The target was a polyketide cyclase from Emticicia: MSVTQEPITDDVPAIITTRVIEVSKGTLFKAYSDPEILAQWWGPKGFTNTFHEFDFNPDGQWNFIMRGPDGKDYKNKIVFREIVPLEKIVFDHASGPYYKGTVTFTDTDQPNCTQLSYAMILESPKVYNNLKDFIAGANEENFDRLEETLSKLTKK

The starting binder was a 90-residue minibinder: MSLEEFAESLQSMSIKEAAFEMADYQEKRKKEAKENGEDVVDTLQELLKQLSDIFMELIEKKAKSEEEYEKYMSIKRAFESAMILQIFED

Modelled complex:
Amino acid sequence: MSVTQEPITDDVPAIITTRVIEVSKGTLFKAYSDPEILAQWWGPKGFTNTFHEFDFNPDGQWNFIMRGPDGKDYKNKIVFREIVPLEKIVFDHASGPYYKGTVTFTDTDQPNCTQLSYAMILESPKVYNNLKDFIAGANEENFDRLEETLSKLTKK
Amino acid sequence: MSLEEFAESLQSMSIKEAAFEMADYQEKRKKEAKENGEDVVDTLQELLKQLSDIFMELIEKKAKSEEEYEKYMSIKRAFESAMILQIFED
């Protein structure tokens, strides 16, 4: 029996962001599945998107440029893995930082309120430990952008 | 210029100007790390943590209201997100 210090590779904690959002599952899922909507809110505040490819199917590719507030372009690639309409989207972030993303849509007690959960599992414990707080903050801000975008779509 | 000397040079700048200077500093360190054969990801993750602390210190000194604090924090988060992307850019 080995007594080595081999890392447990499946023990990287998820970075989880969760909110109850005052829209139906259908509306919320559309914000992820419609490239015209998704481009308006994906990423932290101050970033803009240009989509070059968006194939919203299992094994489909999402290739896009994010332009930061520094004026620089960052190439990003996502590969979708599992899409369960109105329930779950699983993808690989196939450009750095590398991670597995899981988006989950869950009913609440109120008919036009949906619980949204986003789990990110980074490639290693070291990257997680170094970046978790930065990423958690960015994801909270990303959900602020999502809610702002949804507010425009549903009009008040 | 040492990180300490660099941090001191930021004190007279606006938050936005300081963010651009810190982004430039990290880009230069990335090029240097590549040229020296250093582990770029490890080196720049450590640098980002240091720059984030410097940024926080600037915000605490310059923000005069809760509104300014939140505005400056938004700039800091955007900077950090861009720097994470830069770290992993080929």

The target site combined a helical face (K126, V127, N130, L131, F134, E141) with strands (M66, K72, Y74) and loops (P44, F47, P69, D70, G96, P97). All structures and outcomes here were computed, with no experimental support. Each design was made from, and compared with, the best so far, called the parent. Below, "position" always refers to the binder, and residues named like F134 are the target's unless marked otherwise.

## Design 1: positions 42 and 78

The swaps were D to E at position 42, which had packed against K126 and formed a salt bridge with it, and A to R at position 78, which had touched P69. Introduced into the parent, they produced a predicted loss in binding. Glutamate kept only the salt bridge, while arginine moved to K45 and G46. Losing snug contacts may have outweighed the extra reach.

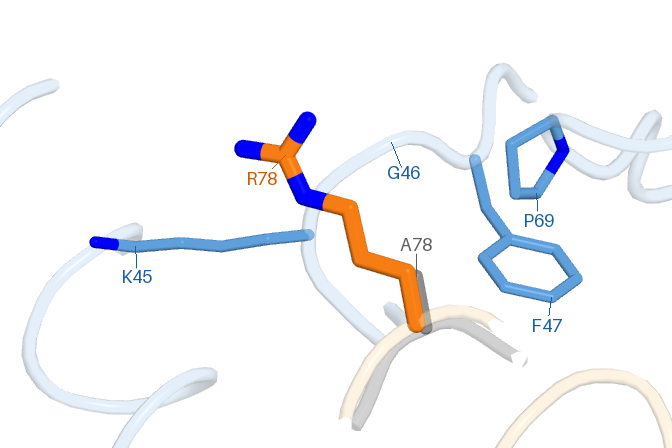
A to R at position 78 near target K45, G46 and P69, with the old side chain gray, the new one orange and target residues blue. The close-ups each come from a single predicted structure, whose polar contacts are dashed; the text follows the consensus of the predictions, so the two can differ.

## Design 2: positions 20 and 84

F to H at position 20 changed a contact with D70, and I to S at position 84 replaced a side chain lying against P97, L131 and F134. Modelled with the target, this variant was a far weaker binder. Histidine still met D70, but serine reached only L131, probably leaving a hydrophobic patch poorly covered.

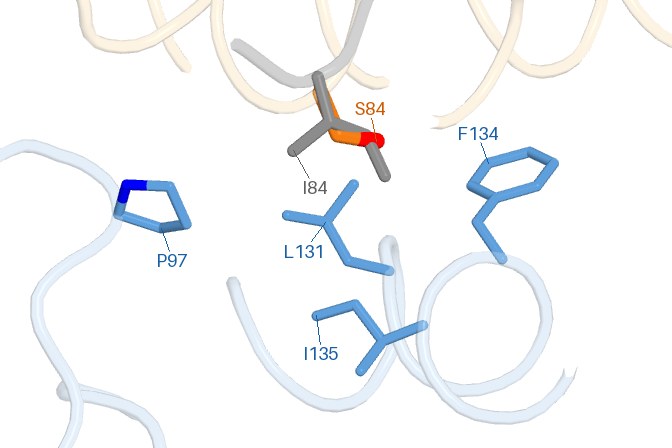
I to S at position 84, with target P97, L131 and F134.

## Design 3: positions 84 and 88

I to Y at position 84, beside P97, L131 and F134, came with F to N at position 88, beside G96, P97 and L131. Predicted target engagement fell relative to the parent. Tyrosine kept its neighbours, but asparagine lost L131, and position 45 let go of N130. A small polar amide likely suited this greasy surface poorly.

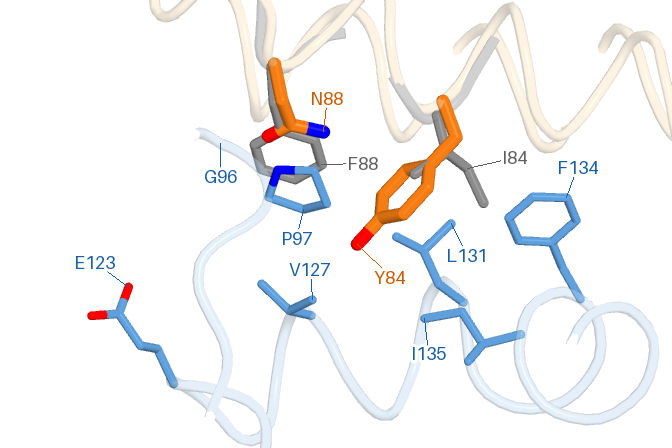
I to Y at position 84 and F to N at position 88, with target P97, L131 and F134.

## Design 4: positions 49 and 85

K to M at position 49 replaced a residue hydrogen-bonded to N130 and touching F134; L to M at position 85 replaced one touching F47 and Y74. Together they made no net change in predicted binding, so the parent stayed. The first methionine rested on N130 and F134 without the hydrogen bond, and the second added P44 and M66. Gains and losses may have cancelled.

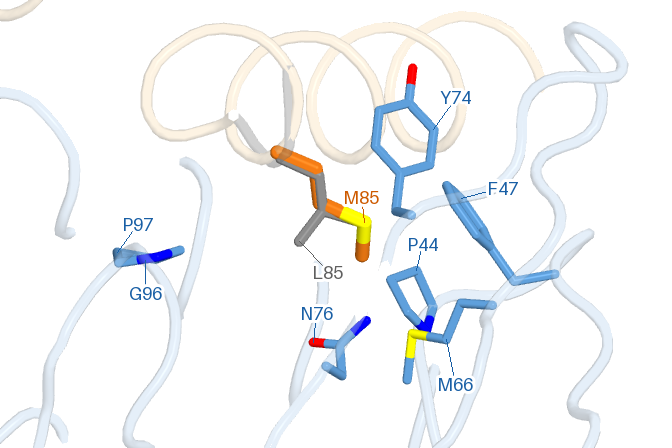
L to M at position 85, with target P44, F47, M66 and Y74.

## Design 5: positions 23 and 85

The swaps were A to S at position 23, which had no steady contact, and L to F at position 85, against F47 and Y74. In the model, this variant was a stronger binder, and both swaps were carried forward. Serine only grazed D70 and K72. Phenylalanine spanned P44, F47, M66, Y74 and P97, plausibly filling that hydrophobic pocket, though neither swap was tested alone. Position 79 also gained P69 and D70, while position 84 lost P97.

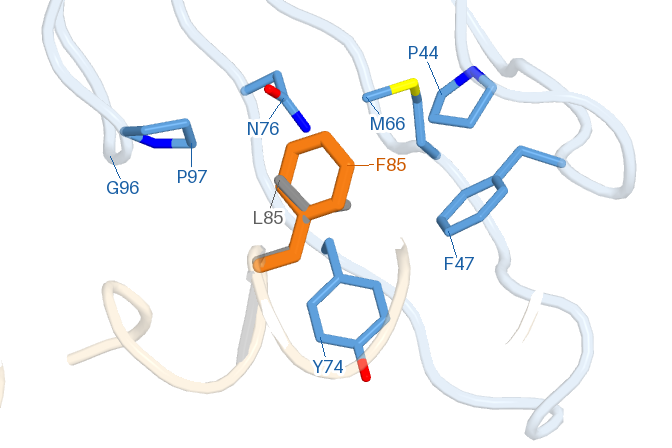
L to F at position 85, with target P44, F47, M66, Y74 and P97.

## Design 6: positions 77 and 88

R to K at position 77 altered a salt bridge with E141, and F to L at position 88 altered packing on G96, P97 and L131. Computed engagement was reduced. Lysine scarcely reached E141, leucine traded G96 for V127, and positions 45 and 49 lost their hydrogen bonds to N130. The smaller side chain at position 88 may have let the binder shift.

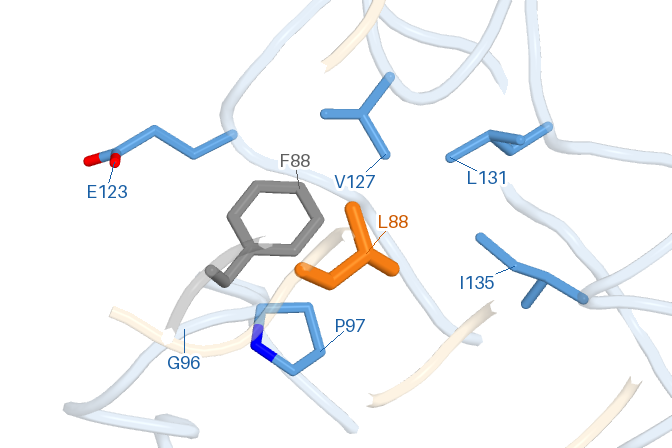
F to L at position 88, with target G96, P97, V127 and L131.

## Design 7: positions 45 and 71

Q to L at position 45 replaced a residue touching V127, N130 and L131 and hydrogen-bonded to N130. K to E at position 71 changed one with no steady contact. The pair produced a predicted gain in binding, and this design became the parent. Leucine kept those neighbours without the hydrogen bond, probably matching the nonpolar V127 and L131 better. Glutamate stayed off the target, though its charge could have contributed.

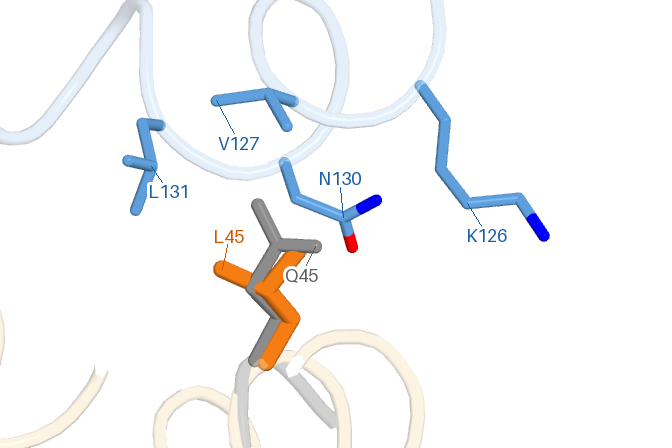
Q to L at position 45, with target V127, N130 and L131.

## Design 8: positions 27 and 84

The swaps were E to W at position 27, salt-bridged to K72, and I to W at position 84, against L131 and F134. The modelled variant bound more weakly. The first tryptophan leaned on K72, which found a new salt bridge with the binder's D24. The second touched P97, L131 and I135 but lost F134, and position 85 lost P97, suggesting the ring was too bulky.

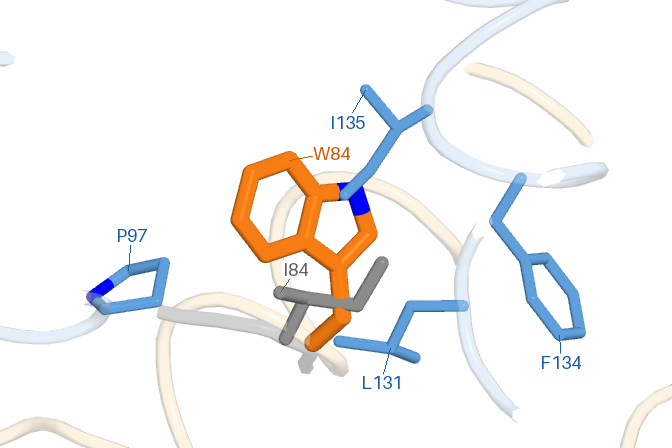
I to W at position 84, with target P97, L131, F134 and I135.

## Design 9: positions 78 and 85

A to R at position 78, on P69, accompanied F to T at position 85, in the pocket of P44, F47, M66, Y74 and P97. Predicted engagement dropped sharply. Arginine kept P69, but threonine retained only Y74, and positions 79 and 82 came off P69. An emptied pocket was the likely main cost, although arginine may have added to it.

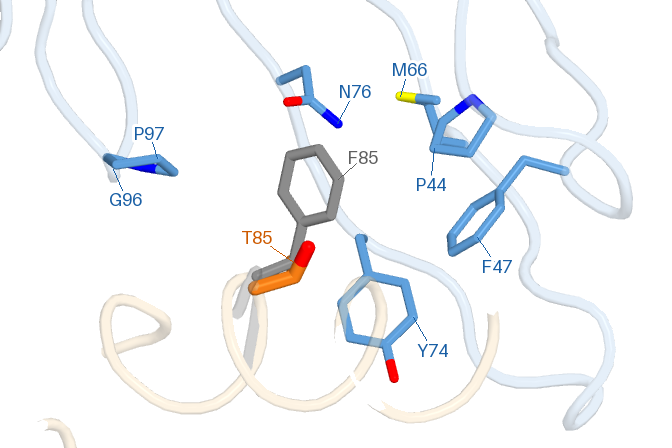
F to T at position 85, with target F47, M66, Y74 and P97.

## Design 10: positions 20 and 85

F to L was made at both position 20, against D70, and position 85, in the pocket around F47 and Y74. Predicted binding was essentially unchanged, and the parent stayed. The leucines kept D70 and F47, M66 and Y74, respectively. Position 84 regained P97 and the binder's D24 paired with K72, perhaps compensating. An aromatic ring at position 85 thus appeared dispensable here.

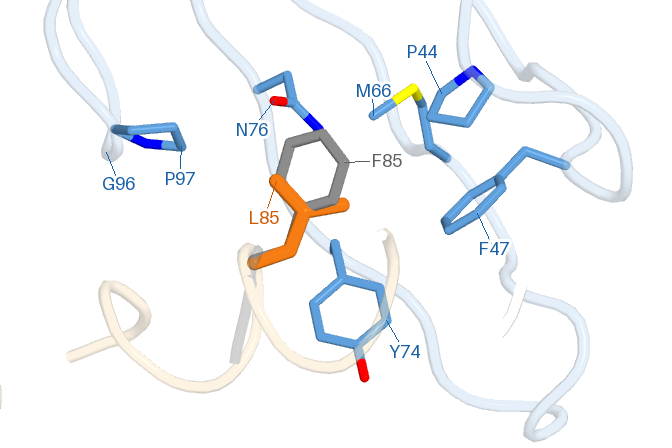
F to L at position 85, with target F47, M66, Y74 and P97.

## Design 11: positions 79 and 82

The swaps were F to L at position 79, on P69 and D70, and A to S at position 82, on F47, P69 and Y74. The variant was modelled as a weaker binder. Leucine merely brushed P69, and serine kept only Y74, adding a backbone hydrogen bond. That bond, and new ones from position 23 to D70 and K72, apparently did not repay the lost packing.

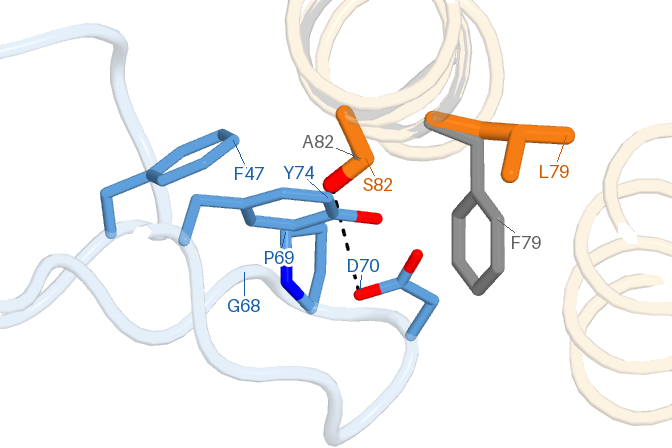
F to L at position 79 and A to S at position 82, with target F47, P69, D70 and Y74.

## Design 12: positions 42 and 78

D to N at position 42, the salt-bridge partner of K126, came with A to F at position 78, on P69. Engagement was predicted to decline. Neutral asparagine still touched K126 but lost the bridge, while phenylalanine added K45 and G46. Either the missing charge or bulk against the loop could have been responsible.

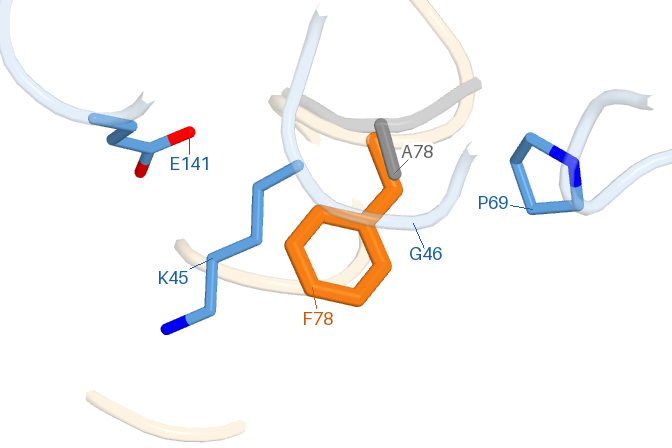
A to F at position 78, with target K45, G46 and P69.

## Design 13: positions 81 and 82

The swaps were S to T at position 81, against P44 and F47, and A to H at position 82, against F47, P69 and Y74. They produced a large predicted loss in binding. Threonine kept its contacts. Histidine hydrogen-bonded to D70 and Y74 and touched K72, but positions 20 and 79 lost hold of the P69–D70 loop. Larger side chains probably wedged this close-fitting region apart.

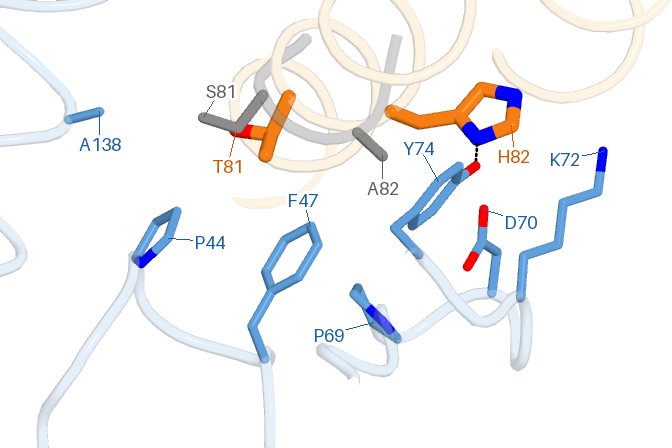
S to T at position 81 and A to H at position 82, with target P44, F47, D70 and Y74.

## Design 14: positions 27 and 45

E to R at position 27 reversed the charge paired with K72, and L to M at position 45 changed the contact with V127, N130 and L131. The modelled variant bound about as well as the parent, which stayed. Arginine sat near the like-charged K72, while methionine added K126. The salt bridge may have mattered little, or extra packing offset its loss.

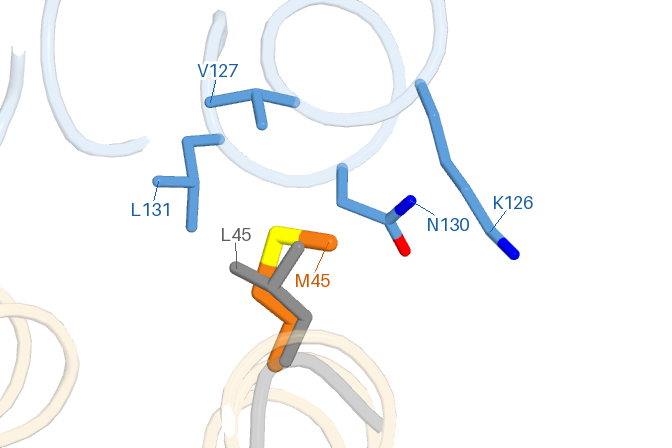
L to M at position 45, with target K126, V127, N130 and L131.

## Design 15: positions 45 and 77

The swaps were L to F at position 45, on V127, N130 and L131, and R to K at position 77, salt-bridged to E141. Predicted engagement was comparable, so neither was kept. Phenylalanine held the same neighbours, and lysine touched E141 without a salt bridge. This suggested that design 6 had suffered more from its swap at position 88.

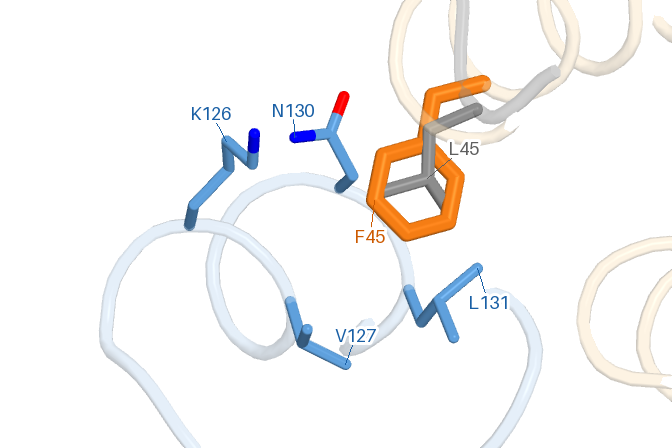
L to F at position 45, with target V127, N130 and L131.

## What the target favored

The best overall was design 7, carrying A to S at position 23, Q to L at position 45, K to E at position 71 and L to F at position 85. It had a confidently modelled interface and was predicted to bind far better than the start.

Its sequence was: MSLEEFAESLQSMSIKEAAFEMSDYQEKRKKEAKENGEDVVDTLLELLKQLSDIFMELIEKKAKSEEEYEEYMSIKRAFESAMIFQIFED

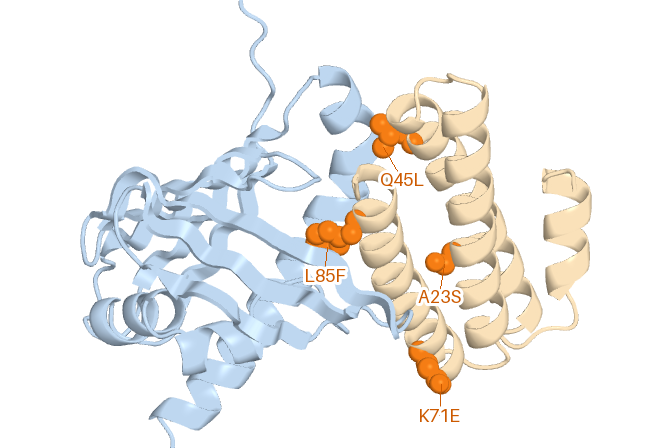
The final complex, with the target pale blue, the binder pale orange and side chains changed from the start as orange spheres.

Because swaps came in pairs, preferences at single positions remain inferences. The predictions favored a hydrophobic core on the binder's fourth helix: isoleucine at position 84 against L131 and F134, a sizeable nonpolar residue (F, L or M) at position 85 against F47 and Y74, and phenylalanine at position 88 over G96, P97 and L131. On the third helix, position 45 suited L, M or F against V127 and L131.

Around P44, F47 and P69, the predictions favored small residues at positions 78, 81 and 82, with phenylalanine at position 79. Aspartate at position 42 seemed worth keeping for K126, whereas the salt bridges to K72 and E141 looked more expendable. They argued against small polar residues in the core, large rings at position 84, bulk beside the P69 loop, and trading packing for hydrogen bonds.